# Designing a nanobody against a SLAP domain-containing protein

The target is a SLAP domain-containing protein from Bacillaceae.

Target sequence: MQQLQFEASWQKSLSAKDRDLIETIFNETRYSGDFPVVFSSIREAINYKKDLLITVLVHNFSSSPLTFENIRLVYLNGQDVLADYTFTLPALIIPPYTSMPWTLIFPEGSYTAATSPLKGRLEIHD

Starting nanobody, numbered sequentially along the chain: QVKLEESGGGSVQAGGSLRLSCAASGHTSSIVYMGWFRQVPGKEREGVARIRTSDGETWYADSVRDRFTISQDNAKNTVYLQMNSLKLEDTAIYYCTLSQYGVRLRPSLFGVWGQGTQVTVSS

The two are predicted to dock like this:
């Protein structure tokens, strides 16, 4: 049975509103089809440093822990690549059959600036 | 759910050729990439080749580039691996698999796997 967990720093800072949103998305997306790793979109933003912040629910539908070491993540709208960056995320360790929210930070220069909200999806490429 | 079935394995002398087939059945509309891994007993699976089903874009491991060709028949939801100029080191169990992402080398990111087909290359 898929479980929802929050990394320690998320547990300390997460508002009730954001927790409700994440739980809603989890309940809608917690069932695997044929893929062991799936991202479900939660939020996108640009911070004061001009970084693109992509918040997703990361689903580990597999029987092994999921870690992120030297993983290329691409943010797309249709076939258009909006962001492309290689991540190592030592704090993100996702147990088997567990979903965890996370914010991926694409630094300035690694994404295409847009004047409207981005409505994309996150994918693993290599 | 998608089910994958490999065929075409067997024994061949070095320098020979084999053609592997992988037929997909079930809810195949979710397939974005299909491909092949191989495994020598006691070692981890290694990526061999993959194809993006929408436009036929291919990728090959360096060890098989120019010797192996991946192709598809979308009407039959089938991919093929033509293996030419086979070497002793090509001996392995070959597995068909699929992915929704553009991954090449990390077997943990691939979803459904076939049962495997043995390829044996002898001198």

All structures and binding effects here are predictions from computer-generated interfaces, not measurements.

## CDR3 along the target's strands and chain end

Our model estimates that Y101L greatly diminishes binding relative to the starting design, our initial baseline. Tyr101, in the binder's CDR3 loop, rests against target Phe39, Glu123 and Ile124 and hydrogen-bonds to the backbone of Phe39. With leucine, the binder cannot be placed reliably. Leucine has neither the broad ring nor the hydroxyl, so hydrophobicity alone seems insufficient here. Tyr101 stays.

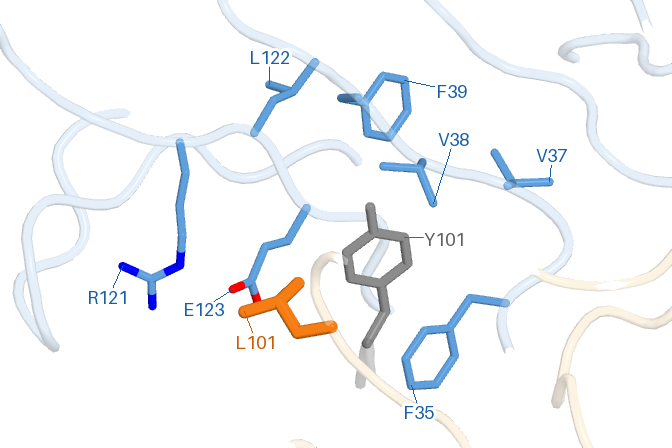
Y101L laid onto the baseline's pose near target Val37, Phe39 and Glu123, with the old side chain in gray, the new one in orange and target residues in blue. Here and below, any dashes link polar atoms that lie close in one sampled model; the description keeps to bonds found in a majority of the models.

When L105N is modeled, the complex is strongly stabilized. Leucine and asparagine at this CDR3 position both merely graze target Asp126, and the differences appear elsewhere. Binder Arg106 gains a salt bridge with Asp126 and binder Val112 gains a main-chain hydrogen bond with target Asp34, while binder Arg104 loses its bond to the Asp126 backbone. Asparagine may act indirectly, favoring a loop shape that brings the opposite charges together. L105N enters the baseline.

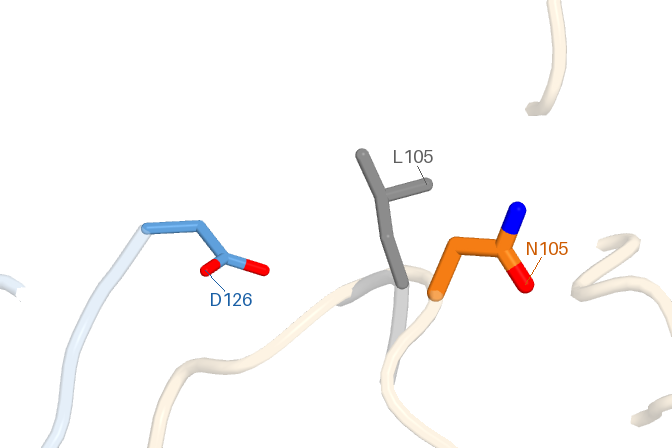
L105N beside target Asp126.

With L109V, predicted binding drops sharply. Leu109 in CDR3 lies against target Val37 and Ile124, a hydrophobic patch on the strands, whereas the valine variant finds no dependable binding position. Valine is also nonpolar but is a carbon shorter, so it probably cannot reach across the patch. The baseline keeps leucine.

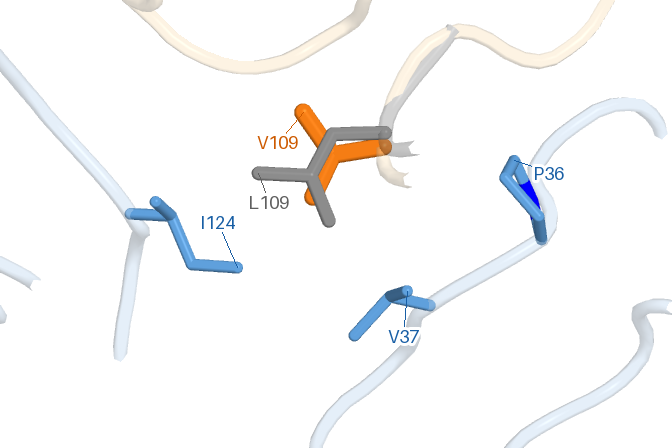
L109V with target Pro36, Val37 and Ile124.

Our model estimates that L109T also weakens binding greatly. Again the complex is too uncertain for new contacts to be read. Threonine has roughly valine's shape with a hydroxyl replacing a methyl group, so it likely combines short reach with polarity that suits target Val37 and Ile124 poorly. Leu109 is retained.

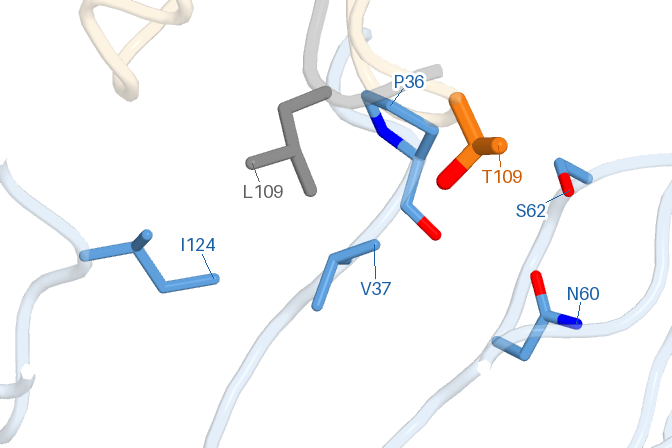
L109T laid onto the baseline's pose, with target residues including Pro36, Val37 and Ile124.

When G102N is modeled, the complex is stabilized. Gly102 in CDR3 pairs its backbone with those of target Ile124 and Asp126. Asparagine keeps only the Asp126 pairing but adds packing against target His125, which binder Val103 now contacts too. The main-chain bond between binder Val112 and target Asp34 disappears. Covering His125, for which glycine has no side chain, plausibly outweighs these losses. The baseline becomes L105N+G102N.

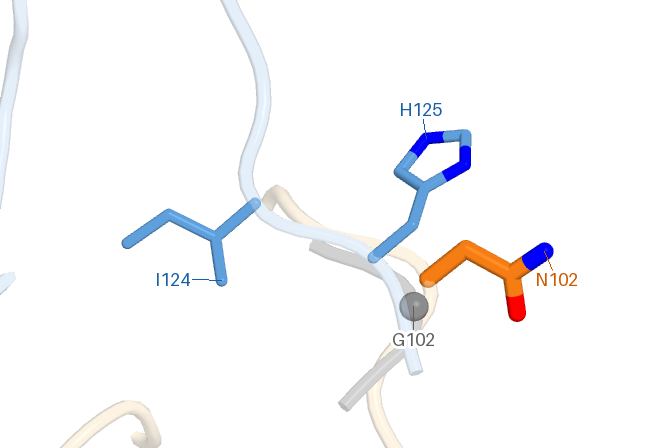
G102N next to target Ile124 and His125.

## Around the target's Asp34–Pro36 loop

With S30I, binding holds about steady, per the model. Ser30 in the binder's CDR1 only brushes target Asp34 and Phe35, and isoleucine makes no lasting contact with the target. A larger hydrophobic group generally helps only if it is buried, and this one apparently finds nothing to settle against. The substitution is not carried forward.

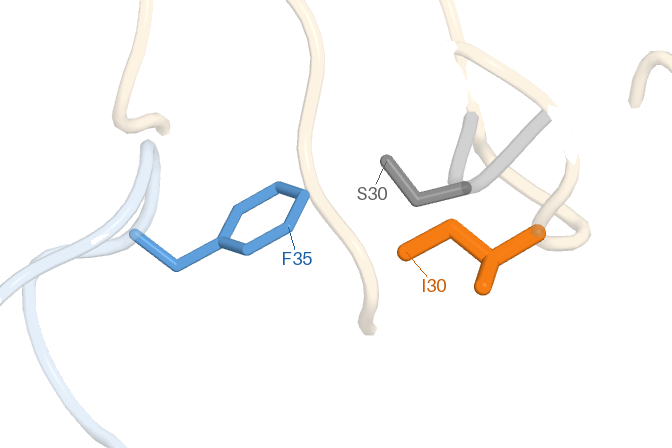
S30I near target Phe35, with the baseline binder laid onto the variant's pose.

Our model estimates that G111P severely diminishes binding. Gly111, late in CDR3, has only glancing contact with target Asp34 and Pro36, yet the proline variant has no trustworthy placement. Proline restricts the backbone and removes its amide hydrogen, so it may prevent a conformation that glycine allows. Gly111 stays.

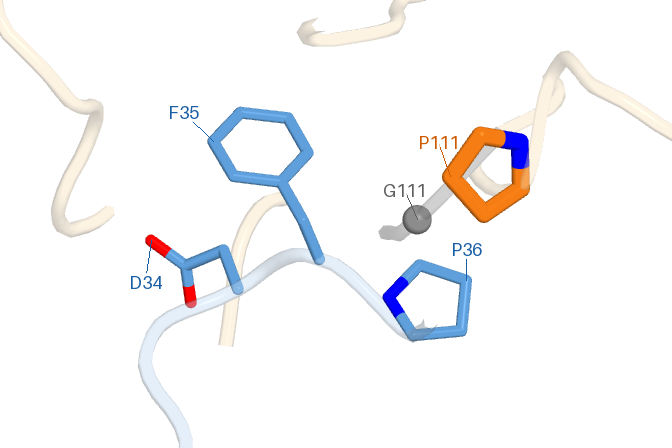
G111P beside target Asp34, Phe35 and Pro36.

When S99D is modeled, the complex is strongly destabilized. Ser99 in CDR3 hardly meets target Phe35, and the aspartate variant yields no reliable arrangement, so direct contacts do not explain the loss. A new negative charge might disturb the loop's own structure or be poorly solvated in this position. The baseline is unchanged.

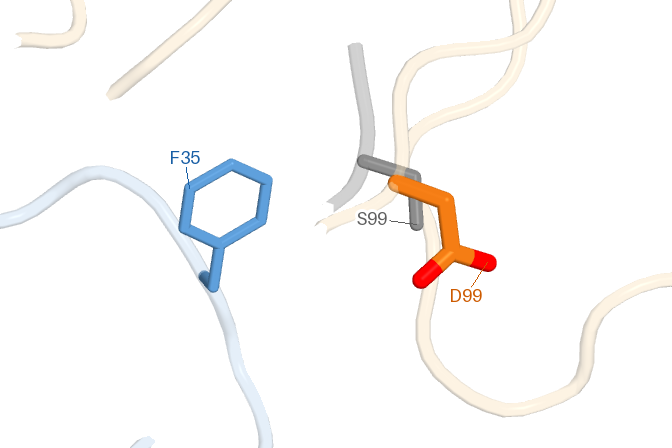
S99D near target Phe35.

With G111S, predicted binding falls steeply. Serine actually engages the target more than glycine does, hydrogen-bonding to the Asp34 backbone and leaning on Pro36, and the backbone of binder Asn105 gains a bond to target Asp126. However, binder Tyr101 loses its packing on target Val37, and binder Val103 loses target His125 and Asp126. Together with the proline result, this suggests that glycine's small size or backbone freedom lets the rest of CDR3 sit properly. Gly111 is kept.

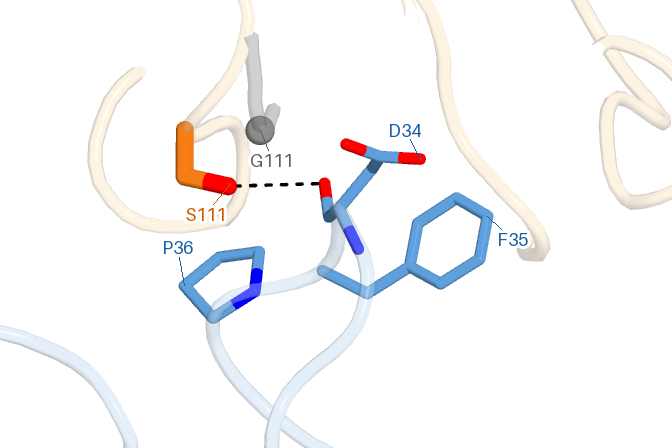
G111S with target Asp34, Phe35 and Pro36.

## CDR3 near target Pro36, Ile124 and His125

Our model estimates that N102S leaves binding essentially unchanged. Like asparagine, serine at this CDR3 position rests on target His125 and pairs its backbone with that of Asp126. The amide group therefore seems dispensable, and a smaller neutral side chain may do the same job. Asn102 remains in the baseline.

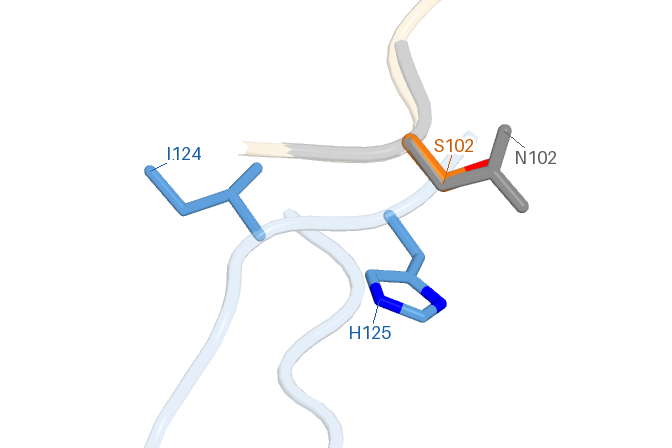
N102S next to target Ile124 and His125.

When F110Y is modeled, the complex is stabilized. Either ring at this CDR3 position makes only marginal contact with target Pro36, so the contacts do not account for the gain. The added hydroxyl could suit a partly exposed site or help support the loop, but that is conjecture. The baseline becomes L105N+G102N+F110Y.

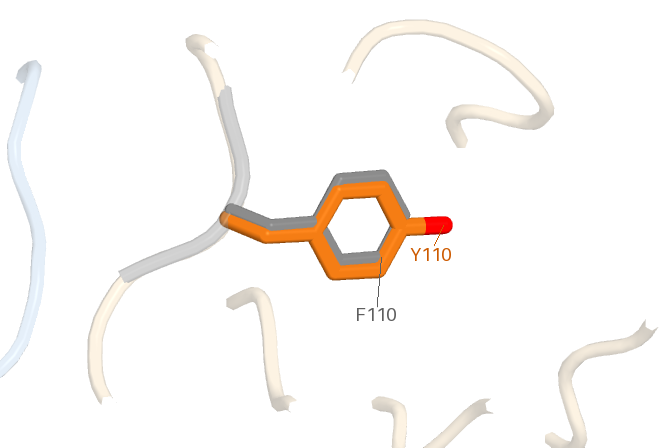
F110Y, with no target residue close enough to be drawn.

With N102D, binding drops, per the model. Aspartate preserves both the packing on target His125 and the main-chain bond with Asp126. Because it is nearly the same shape as asparagine, charge is the likely cause: this stretch of the target already carries the acidic Glu123 and Asp126. That reading also fits the tolerance for neutral serine. Asn102 stays.

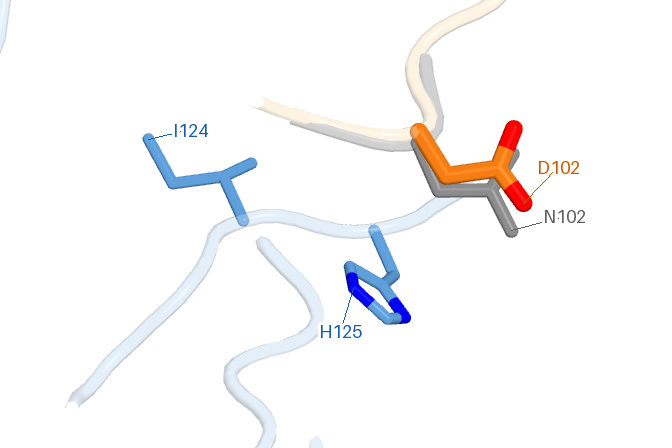
N102D alongside target Ile124 and His125.

Our model estimates that L109V, now made on the updated baseline, diminishes binding. This time the contacts can be inspected: where leucine fits against target Val37 and Ile124, valine only skims Pro36 and Ile124. The salt bridge to target Asp126 also shifts from binder Arg106 to Arg104. The lost packing supports the inference that valine and threonine are too short for this site. Leucine is kept.

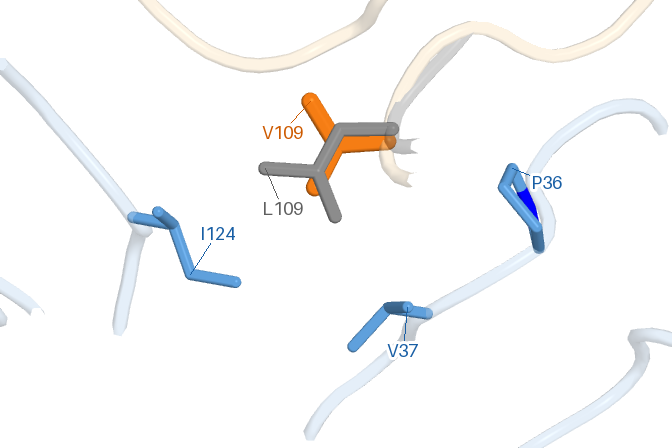
L109V near target Pro36, Val37 and Ile124.

## Central CDR3 against target Asp126 and Val37

When V103G is modeled, the complex is greatly destabilized. Val103 in CDR3 sits against target Ile124 and Asp126, while glycine scarcely reaches Asp126. New hydrogen bonds link binder Tyr33 to target Glu123, binder Asn102 to the target's Ile124 backbone, and binder Arg106 to the target's Asn70 backbone, but binder Gln100 loses its bond to target Val37. The added polar contacts apparently cannot replace valine's packing, and glycine may also loosen the loop. Val103 stays.

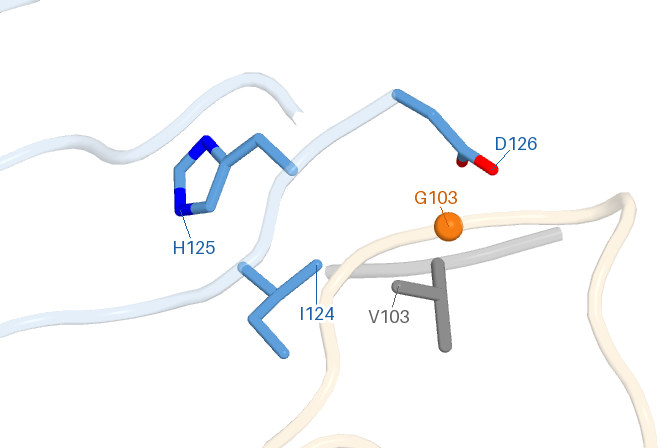
V103G with target Ile124, His125 and Asp126.

With R104K, predicted binding holds roughly steady. Both residues at this CDR3 position lie against target Asp126 and hydrogen-bond to it through their own backbone. Lysine preserves the positive charge and long aliphatic stem, and a backbone bond needs no guanidinium group, which probably explains the tolerance. The baseline keeps Arg104.

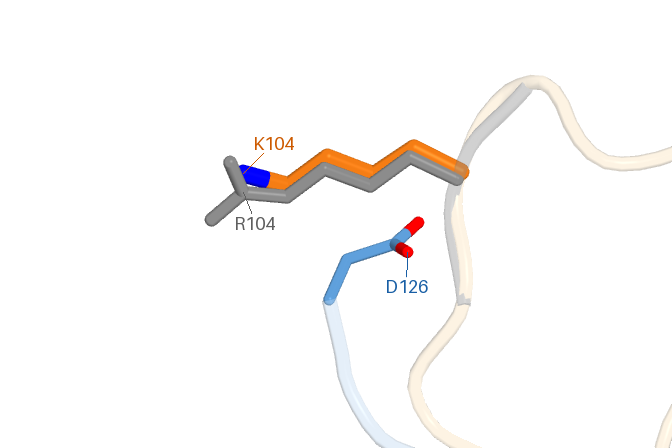
R104K beside target Asp126.

Our model estimates that N105L, which restores the starting CDR3 residue, greatly diminishes binding. The leucine backbone hydrogen-bonds to target Asp126, which asparagine only grazes. Meanwhile binder Arg106 gives up its salt bridge with Asp126 and bonds to the backbone of target Asn70, as it does in the starting design. The salt bridge thus appears with Asn105 and vanishes on reversal, strengthening the inference that this residue helps by positioning its neighbor. Asn105 is retained.

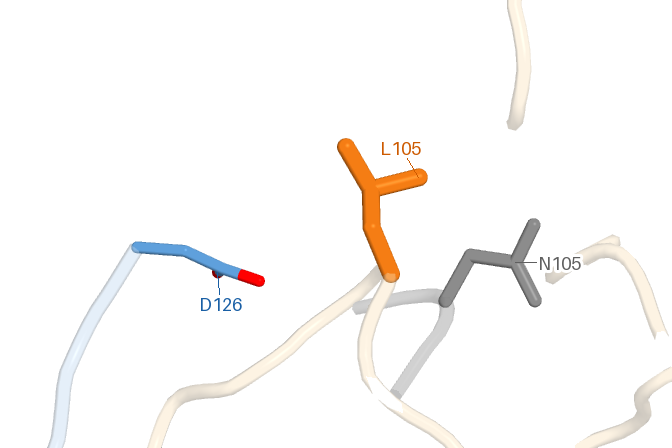
N105L beside target Asp126.

When Q100V is modeled, the complex is strongly destabilized. Gln100 in CDR3 rests on target Phe35 and hydrogen-bonds to the backbone of target Val37. Valine keeps the Phe35 contact, but its short, nonpolar side chain cannot supply the bond. Losing this tie to the target's strand is the likeliest cause, and Gln100 stays.

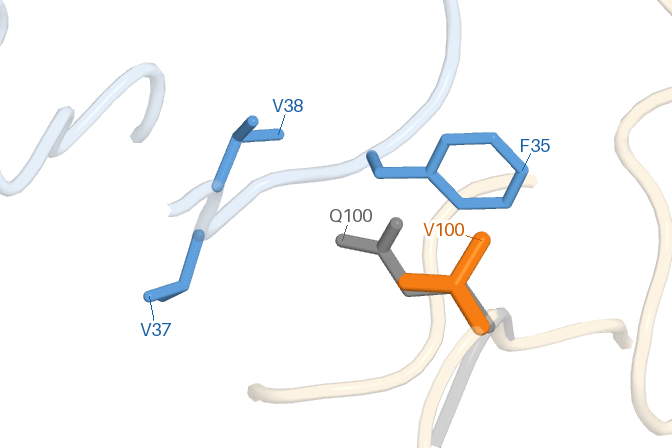
Q100V with target Phe35, Val37 and Val38.

## The interface as a whole

The best design is G102N+L105N+F110Y. It is predicted to bind far better than the starting nanobody, and its interface is modeled with confidence.

Final sequence: QVKLEESGGGSVQAGGSLRLSCAASGHTSSIVYMGWFRQVPGKEREGVARIRTSDGETWYADSVRDRFTISQDNAKNTVYLQMNSLKLEDTAIYYCTLSQYNVRNRPSLYGVWGQGTQVTVSS

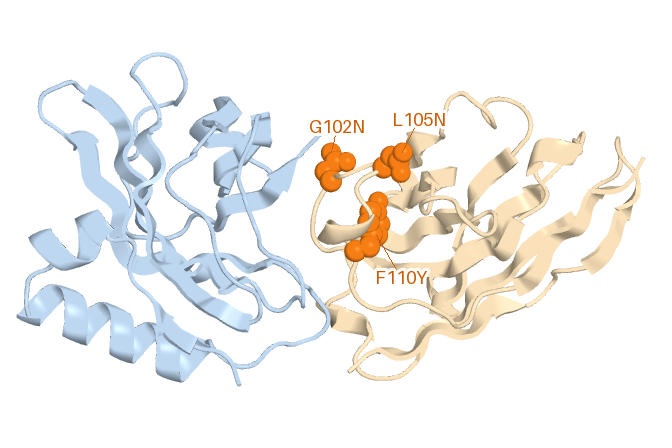
The whole final complex, with the target in pale blue, the binder in pale orange and the side chains changed by G102N+L105N+F110Y as orange spheres.

The predictions favor a binder whose CDR3 covers the target's hydrophobic Val37, Phe39 and Ile124. That calls for a large aromatic side chain at binder position 101, where tyrosine serves, valine's nonpolar bulk at 103 and leucine's reach at 109. Beside them, position 100 is best filled by a residue such as glutamine that can both rest on target Phe35 and bond to the Val37 backbone. Binder Val2, Ser30, Leu98 and Val112 complete the contact with target Asp34 and Phe35.

Around target His125 and Asp126, the predictions favor a small, neutral polar side chain at binder position 102, either asparagine or serine, and accept arginine or lysine at 104. They also favor Asn105, which accompanies the salt bridge from binder Arg106 to target Asp126. Tyrosine is preferred to phenylalanine at binder position 110, for reasons the contacts leave open.

The binder changes expected to weaken binding are smaller side chains at 101, 103 or 109, valine at 100, leucine at 105, aspartate at 99 or 102, and proline or serine in place of Gly111. Several of these positions hardly touch the target, so the predictions appear to favor preserving the shape of CDR3 as well as its direct contacts.